What a Restriction Endonuclease S Subunit Asks of an Antibody

An asparagine in a surface loop of the target sat at the heart of this site, within reach of several antibody side chains. The target was restriction endonuclease subunit S from Lactobacillales, possibly a single domain of it, and the binder was an antibody Fv. All structures and binding effects here were computed and would need experimental confirmation.

Target sequence: MNSSVSSYYEKSGKMAHKIDVPHDDLPANWKWSRLSQLGILIRGSGIKKNETTAEGIGCVRYGELYTTYDYFFTSTKSFTTRKVAEKSKEIATSDILMTLTGENKEDIGKATVYLGEEKIVMGGDLTKLTGHNMNPVFLSLLLNSPQIISQKSSVATGNIIVHISNDKLGKMLVPVPPLPEQAKIVTQVEGLNLQISQLPE

Starting antibody: VH: DVQLQQSGAELVRPGASVKLSCKASGYSFLILYMHWVKQTPVHGLEWIGAININSGKTAYSQKFKGKATKTADKSSSTAYMELRSLTSEDSAVYYCTISFGWGQPLLYWGQGTLVTVSS VL: DIVMTQSPKSMSMSVGERVTLSCKASENVGNKLSWYQQKPEQSPKLLIYGTSNRNTGVPDRFTGSGSATDFTLTLSSVQAEDLADYYCGQNAKYPLTFGAGTKLELK

A model of the two together, with the target as the first chain:
């Protein structure tokens, strides 16, 4: 009765995916969903270091997710020319970015959300999750949670250079609360961050 | 819980201006888009525009450019909409409503503000 | 602007009947389709978002379906408390646009 596609896939798969996802562990009105059911994953196109400029169209290069952005950002560190940007994938407000390349399995697939309003573009070794109907800050926080990090680490490949594909990211099981609960969780996190920022030095 | 409290009903003369307010509570303002929607019996629900409370960036329906101006006070979590050069066509109920992103659903709605334009 | 066309304009129903409301978009809106319920002298309330996701507190008898340009809201068994105006709205492109509504009345 309660067999799900995800349960069957885990039992029958040749993939190195060991996560048992019992659906009776979720709070009431939460449901499991595959990431690919929440939105569309689109891989970026390369933007070389020497294609960056001091000003122009904002762009995101994958290393910056590790070094520059936390779970959200509103403006880019890097810029590029219009000519390069025309060949690149656009990032819309509320799109979630994740890395496809990294140096260790603990950090692979690090997520952040774009909350800015300017047109920006994405480089290679990044993917975006676009067209979702979730609270974008909640989704960014969720995709960086220990449970989801464990799923990414378990399916990533490579030793010195670590990779994860859109297909593997899309198959991840994520817990989805109702929108009001997503907003409540975000409010708690943002409330704590506001209190911290107001502390005297 | 998120709540939206709108300012009270307005009775105004043609040619005047009115400034409506909408205060949000029960939510932190990292990302919040405040939208305004006009409702009349003839035209139903019409989206006027939105403002990102944190950035101040606005979008307007083409029909309402020049008619409506949106502002926000981030510190009080309050959005404002000024309607200018009022005519009888501006008589309506005006709702504020919020989303968590451009193109996201309109999740919470205020109680509405009735504006009546009468000589 | 994306034109949203709802049908029927109104319908009279008995408690317990199955109801299907139609909403058609003039352009592909993907799954960015919401349904709103409005009772007399109340503000609209979000029922369904993303075509098929029920908002908190919305009973299981409400089901949304469709894609691209054709969408439906189904009530499997209408209750007296469901008598209201129902609007669809797209949030795929600006300006956001709404259908003219369907009025559900008690027969």
């Amino acid at each position: 009765m309660n067999s799900s596609v995800s349960s069957y896939y885990e039992k029958s798969g040749k993939m190195a995916h060991k996560i048992d996802v019992p659906h009776d562990d979720l709070p009431a009105n939460w449901k499991w969903s595959r990431l690919s059911q929440l939105g569309i994953l689109i891989r970026g196109s390369g933007i070389k270091k020497n294609e960056t400029t001091a000003e122009g169209i904002g762009c995101v290069r994958y290393g910056e997710l590790y070094t520059t952005y936390d779970y959200f950002f509103t403006s880019t560190k890097s810029f590029t020319t219009r000519k390069v940007a025309e060949k690149s994938k656009e990032i819309a407000t509320s799109d979630i970015l994740m890395t496809l390349t990294g140096e260790n399995k603990e950090d692979i697939g690090k997520a952040t959300v774009y909350l800015g309003e300017e047109k920006i573009v994405m480089g290679g070794d990044l993917t975006k999750l676009t067209g979702h109907n979730m609270n974008p800050v909640f989704l960014s926080l969720l995709l960086n949670s220990p449970q989801i990090i464990s799923q990414k680490s378990s399916v990533a490949t490579g030793n010195i250079i670590v990779h994860i594909s859109n297909d593997k990211l899309g198959k991840m099981l994520v817990p989805v609360p109702p929108l009001p609960e997503q907003a409540k969780i975000v409010t708690q996190v943002e409330g704590l961050n506001l209190q911290i920022s107001q502390l005297p030095e | 819980d998120v709540q939206l409290q709108q300012s009270g009903a307005e009775l105004v003369r043609p040619g005047a201006s009115v400034k409506l307010s909408c205060k949000a509570s029960g939510y932190s303002f990292l990302i919040l888009y405040m939208h305004w929607v006009k409702q009349t019996p003839v035209h139903g629900l019409e989206w006027i525009g939105a403002i990102n409370i944190n950035s101040g960036k606005t979008a307007y329906s083409q029909k309402f450019k020049g008619k409506a101006t949106k502002t926000a006070d981030k510190s009080s979590s309050t959005a404002y909409m000024e309607l200018r050069s009022l005519t009888s066509e501006d008589s309506a109920v005006y709702y504020c409503t919020i989303s968590f992103g451009w193109g996201q659903p309109l999740l919470y709605w205020g109680q509405g503000t009735l504006v009546t334009v009468s000589s | 602007d994306i034109v949203m066309t709802q049908s029927p304009k109104s319908m009279s129903m008995s408690v317990g009947e199955r109801v299907t409301l139609s909403c058609k978009a003039s352009e592909n809106v993907g799954n960015k389709l919401s349904w709103y319920q409005q009772k007399p002298e109340q503000s609209p309330k979000l029922l369904i978002y993303g075509t098929s996701n029920r908002n908190t507190g919305v009973p299981d008898r409400f089901t949304g379906s469709g894609s691209a340009t054709d969408f439906t809201l189904t009530l499997s068994s209408v209750q007296a408390e469901d008598l209201a105006d129902y609007y669809c709205g797209q949030n795929a492109k600006y300006p956001l646009t709404f259908g003219a509504g369907t009025k559900l009345e008690l027969k």

Numbering ran sequentially along each chain. That asparagine, target Asn133, was flanked by Phe72, Leu115 and Glu117 on one side and by Leu179 and Pro180 on the other. Each variant was made from the baseline, the best design up to that point.

1. Heavy-chain Ser28Lys/Gly101Gln/Trp102Thr came with light-chain Thr56Leu. Ser28 had grazed target Thr187 and Glu190, and Gly101 target Ser94, while Trp102 lay against target Thr93 and Thr56 against target Pro180. The model said these swaps greatly weakened the interface. No reliable pose emerged, so the cause was unclear, though losing both a glycine and a large ring may have disturbed CDR-H3.

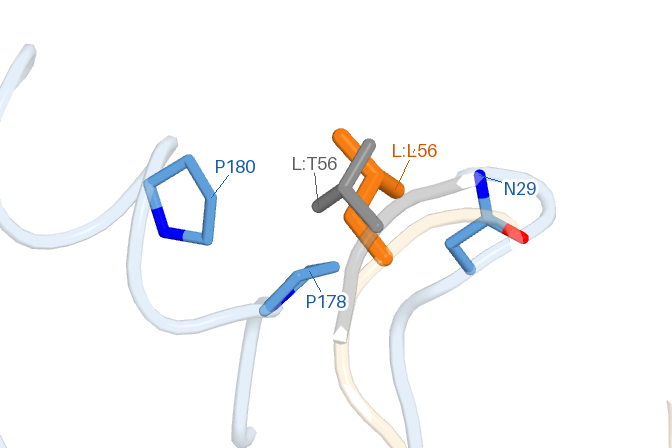
Light-chain Thr56Leu near target Asn29, Pro178 and Pro180, with the old side chain gray, the new one orange and target residues blue. Here and below, any dashes link polar atoms that lie close in one sampled model; the text goes by what most predictions agree on, which may be fewer bonds.

2. Light-chain Asn31Leu replaced a hydrogen-bond partner of target Asn133. The result was predicted to be a looser binder than the baseline. Leucine only brushed Asn133, and neighboring light-chain Lys32 lost its bonds to Asn133 and the target Gly131 backbone. Despite added heavy-chain packing elsewhere, removing the amide apparently unsettled a shared polar network.

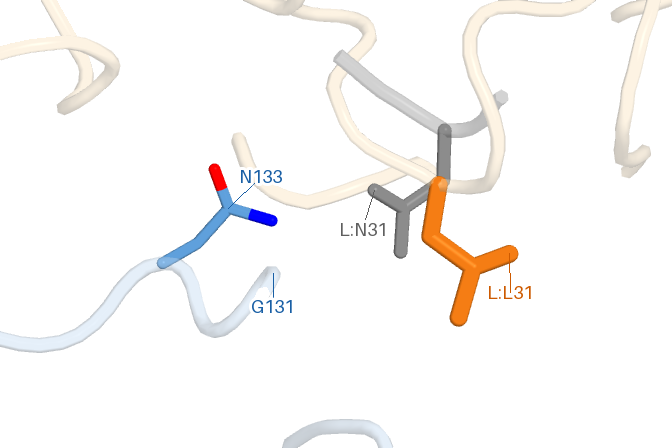
Light-chain Asn31Leu beside target Gly131 and Asn133.

3. Heavy-chain Gly101Phe and light-chain Gly50Tyr replaced glycines that had skimmed target Ser94 and Asn133, respectively. For this variant, expected binding was far weaker than the baseline's. The complex could not be placed with confidence. Either site may have lacked room for a ring or needed glycine's backbone freedom.

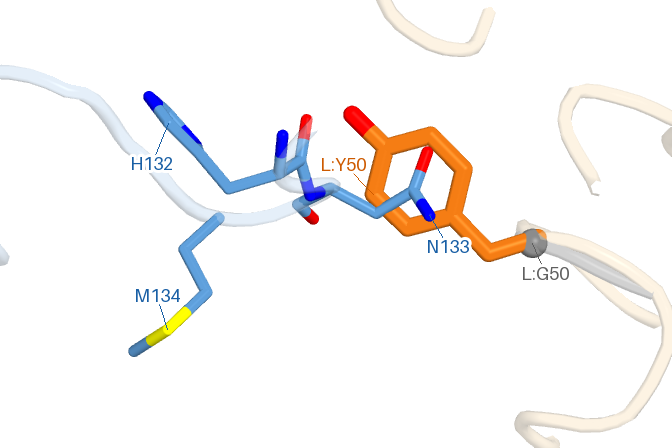
Light-chain Gly50Tyr, laid onto the earlier pose, with target His132, Asn133 and Met134.

4. Heavy-chain Ser28Tyr and light-chain Thr56Trp enlarged residues that had grazed target Thr187 and Glu190 and rested on target Pro180, respectively. According to the model, the pair weakened the interface severely. Yet Tyr28 packed against target Glu190 and Leu194, and Trp56 covered target Pro178 and Pro180. These added contacts did not explain the loss.

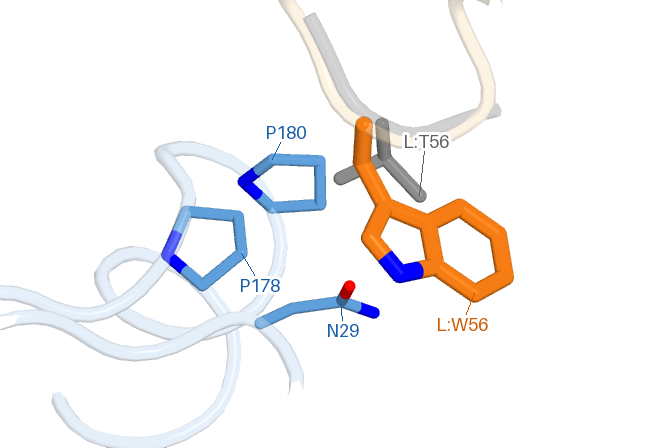
Light-chain Thr56Trp near target Asn29, Pro178 and Pro180.

5. Heavy-chain Asn54Arg and light-chain Asn53Tyr changed two asparagines with no lasting target contact. Evaluated together, they gave a tighter predicted binder, which became the baseline. Arg54 hydrogen-bonded to the target Leu115 backbone. Tyr53 lay against target Lys31, Ser33, Leu38 and Val176 and bonded to Ser33. Both longer side chains plausibly helped by reaching unused surface, with tyrosine suiting a partly greasy, partly polar patch.

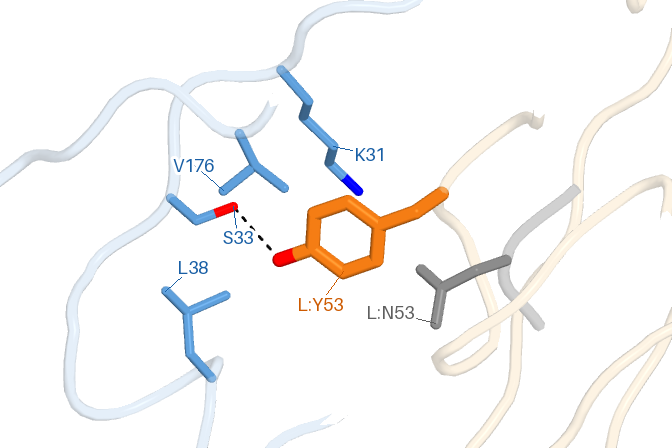
Light-chain Asn53Tyr with target Lys31, Ser33, Leu38 and Val176.

6. Heavy-chain Phe29His/Tyr33Thr came with light-chain Lys32Leu/Asn91Val. Phe29 had rested on target Ala183, and Tyr33 had grazed target Thr93. Lys32 and Asn91 had both bonded to target Asn133, and Lys32 also to the target backbone at Gly131 and His132. Binding was expected to fall far below the baseline's. No dependable pose was found. Leucine and valine side chains cannot hydrogen-bond, a likely cost, although the heavy-chain swaps may have contributed.

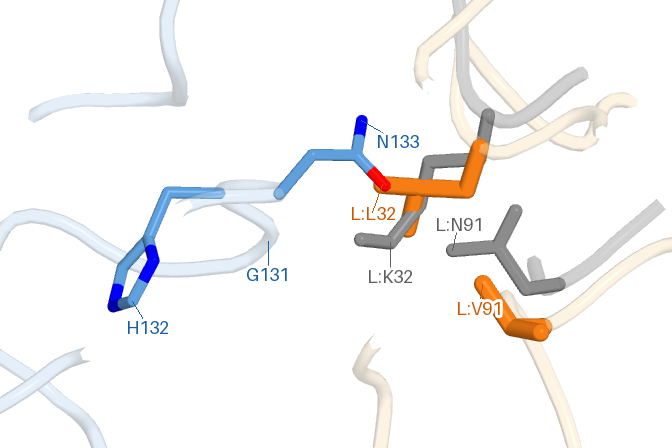
Light-chain Lys32Leu/Asn91Val beside target Gly131, His132 and Asn133.

7. Heavy-chain Gln104Arg altered a residue that had packed against target Asn133 and bonded to target His132 and the backbone of His132 and Met134. The model indicated a much weaker interface. Arginine kept those bonds, but heavy-chain Phe100 left target Leu179, light-chain Ser52 and Tyr53 lost their respective contacts with target Lys31 and Leu38, and light-chain Arg54 approached the like-charged Lys31. The longer, charged side chain probably shifted the overall fit.

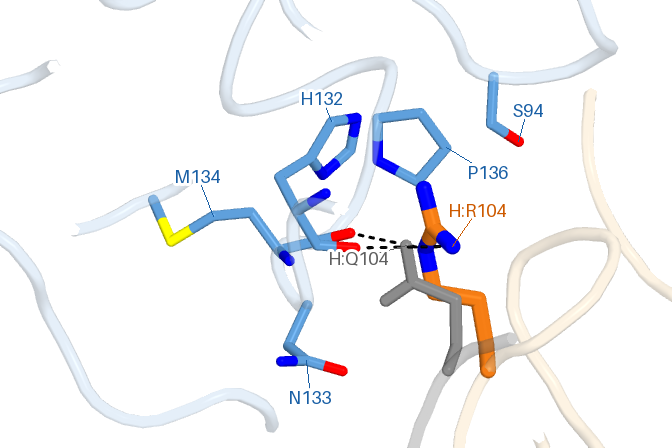
Heavy-chain Gln104Arg with target Ser94, His132, Asn133, Met134 and Pro136.

8. Heavy-chain Phe29Ser/Leu30Met/Ile31Val/Tyr33Phe reworked CDR-H1. Phe29 had touched target Ala183 and Tyr33, faintly, target Thr93. Leu30 had packed against target Phe72, Leu115, Val137 and Glu190, with a backbone bond to the last, and Ile31 against target Leu115 and Pro136. This combination was a tighter binder in the model and became the baseline. Ser29 bonded to Glu190, Met30 kept most of the old packing, Val31 added Val137, and Phe33 brushed target Glu117. A hydroxyl for the acid and a refitted hydrophobic pair may have helped, but no swap was tested alone.

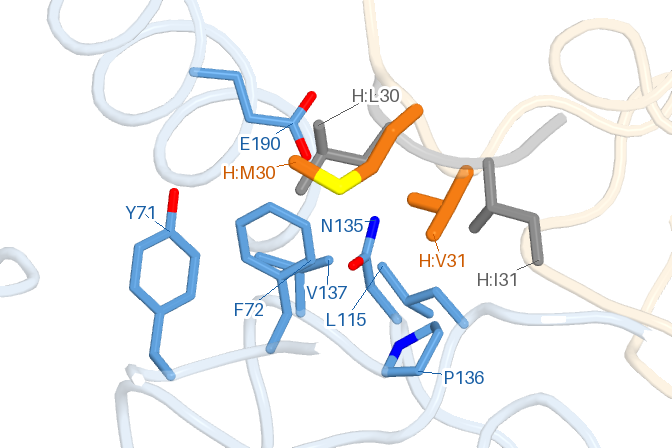
Heavy-chain Leu30Met/Ile31Val with target Phe72, Leu115, Pro136, Val137 and Glu190.

9. Heavy-chain Phe100Leu and light-chain Tyr53His shrank two aromatic residues. Phe100 had covered target Asn135, Leu179 and Ala183, while Tyr53 lay on target Lys31 and Val176 and bonded to target Ser33. Expected binding was much weaker than the baseline's. The pose became uncertain, perhaps because one or both replacements could not span the old surface.

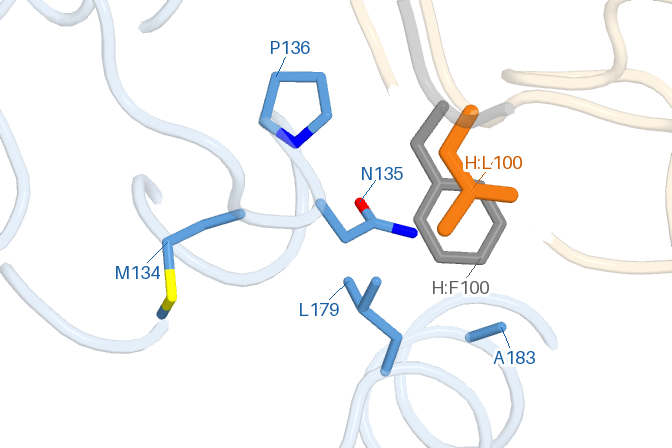
Heavy-chain Phe100Leu with target Asn135, Leu179 and Ala183.

10. Heavy-chain Val31Ala/Trp102Arg changed a valine nestled against target Leu115, Pro136 and Val137 and a tryptophan that lay on target Thr93 and Glu117, bonding to the latter. The model said the interface weakened. Ala31 hardly reached its three partners. Arg102 kept Thr93 and made a backbone bond to target Ser94, but formed no salt bridge with Glu117. Light-chain bonds to the target backbone also slipped. Lost packing probably outweighed the gains.

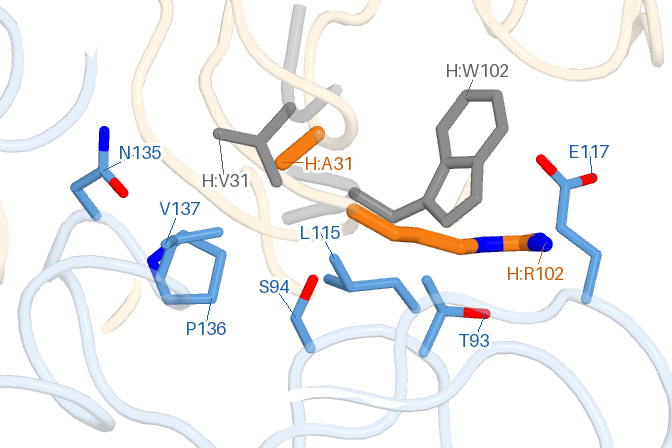
Heavy-chain Val31Ala/Trp102Arg with target Thr93, Ser94, Leu115, Glu117, Pro136 and Val137.

11. Heavy-chain Phe33Asp/Ser55Thr changed two residues in slight contact with target Glu117. The resulting antibody was predicted to bind far more loosely than the baseline. Neither new residue held a contact, and heavy-chain Asn52 and Arg54 lost their bonds to Glu117 and the target Leu115 backbone. Repulsion between aspartate and glutamate was a plausible cause, though not an isolated one.

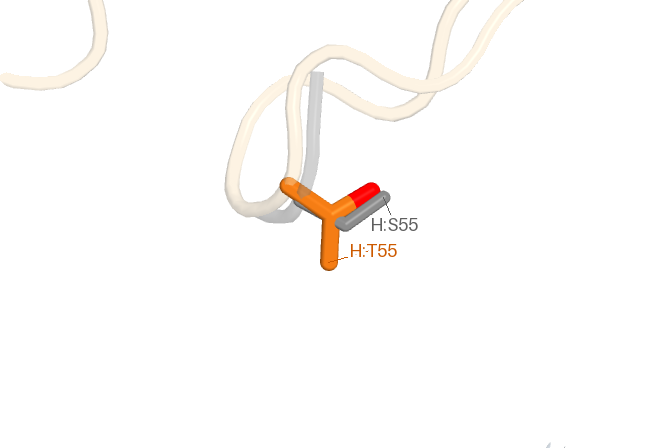
Heavy-chain Ser55Thr, with the old binder laid onto the new pose and no target residue close enough to draw.

12. Heavy-chain Gly103Tyr replaced a glycine that had just grazed target Asn133. For this variant, expected binding was stronger, and it became the baseline. Tyrosine likewise only grazed Asn133, so contacts did not explain the gain. Replacing glycine may have steadied CDR-H3.

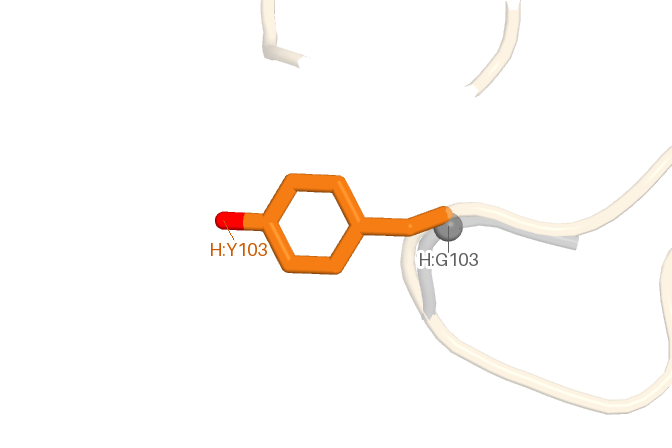
Heavy-chain Gly103Tyr, with no target residue close enough to draw.

13. Heavy-chain Tyr103Trp and light-chain Ser52Gly changed a ring that had skimmed target Asn133 and a serine bonded to target Lys31. The model left the interface about as strong as before, and the baseline stayed. Trp103 remained marginal and Gly52 lost the bond. Heavy-chain Met30 gained a backbone bond to target Glu190, while light-chain Thr56 left target Pro180. The effects may have been small or offsetting.

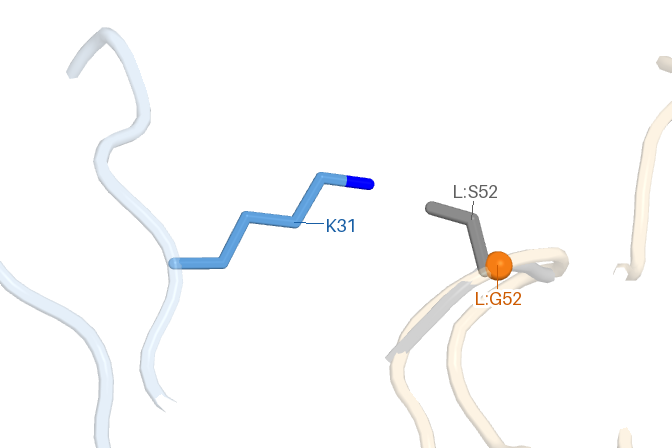
Light-chain Ser52Gly beside target Lys31.

14. Heavy-chain Tyr27Thr/Phe100Gly/Pro105Gln came with light-chain Arg54Phe. Tyr27 had rested on target Ala183, Phe100 on target Asn135, Leu179 and Ala183, Pro105 on target Asn133 and Leu179, and Arg54 on target Asn29. The evaluation predicted a far looser binder than the baseline. No trustworthy pose remained. Stripping three rings from around Leu179 and Ala183 probably removed important packing.

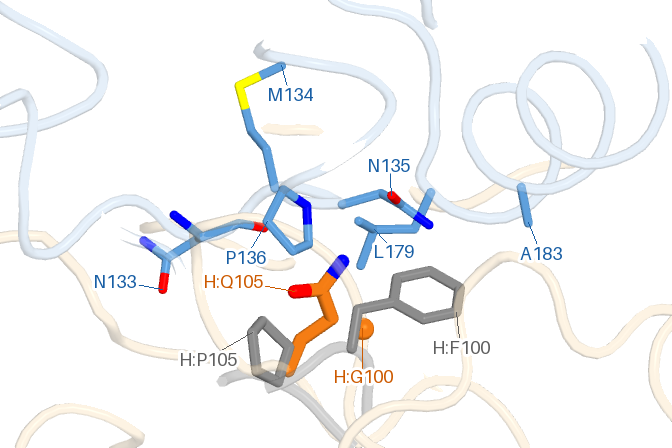
Heavy-chain Phe100Gly/Pro105Gln, laid onto the earlier pose, with target Asn133, Asn135, Leu179 and Ala183.

The best design was variant 12, carrying heavy-chain Phe29Ser/Leu30Met/Ile31Val/Tyr33Phe/Asn54Arg/Gly103Tyr and light-chain Asn53Tyr. Its interface was confidently modelled, and its predicted binding far exceeded that of the starting antibody.

Final antibody: VH: DVQLQQSGAELVRPGASVKLSCKASGYSSMVLFMHWVKQTPVHGLEWIGAINIRSGKTAYSQKFKGKATKTADKSSSTAYMELRSLTSEDSAVYYCTISFGWYQPLLYWGQGTLVTVSS VL: DIVMTQSPKSMSMSVGERVTLSCKASENVGNKLSWYQQKPEQSPKLLIYGTSYRNTGVPDRFTGSGSATDFTLTLSSVQAEDLADYYCGQNAKYPLTFGAGTKLELK

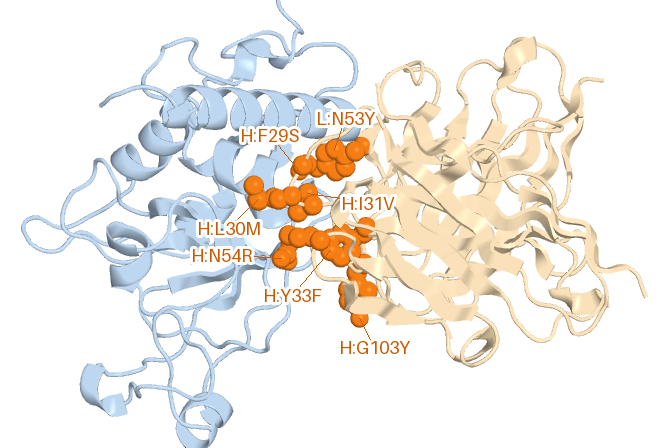
The final complex, with the target pale blue, the binder pale orange and side chains that differ from the start as orange spheres.

Overall, the predictions favored polar partners for the target loop around Asn133: light-chain Asn31, Lys32 and Asn91, and heavy-chain Gln104. They favored hydrophobic cover on either side, with heavy-chain Met30 and Val31 around target Leu115, and heavy-chain Tyr27, Phe100 and Pro105 over target Leu179 and Ala183. Target Glu117 was served by hydrogen bonds from heavy-chain Asn52 and Trp102. The favored designs also extended the rim with light-chain Tyr53 and heavy-chain Arg54, and carried an aromatic residue at heavy-chain 103.

The clearest swaps to avoid, each tested alone, were leucine at light-chain 31 and arginine at heavy-chain 104. Combined swaps also argued, less directly, against an acid near target Glu117, smaller residues at the main packing positions, and added bulk at heavy-chain 28 and 101 or light-chain 50 and 56.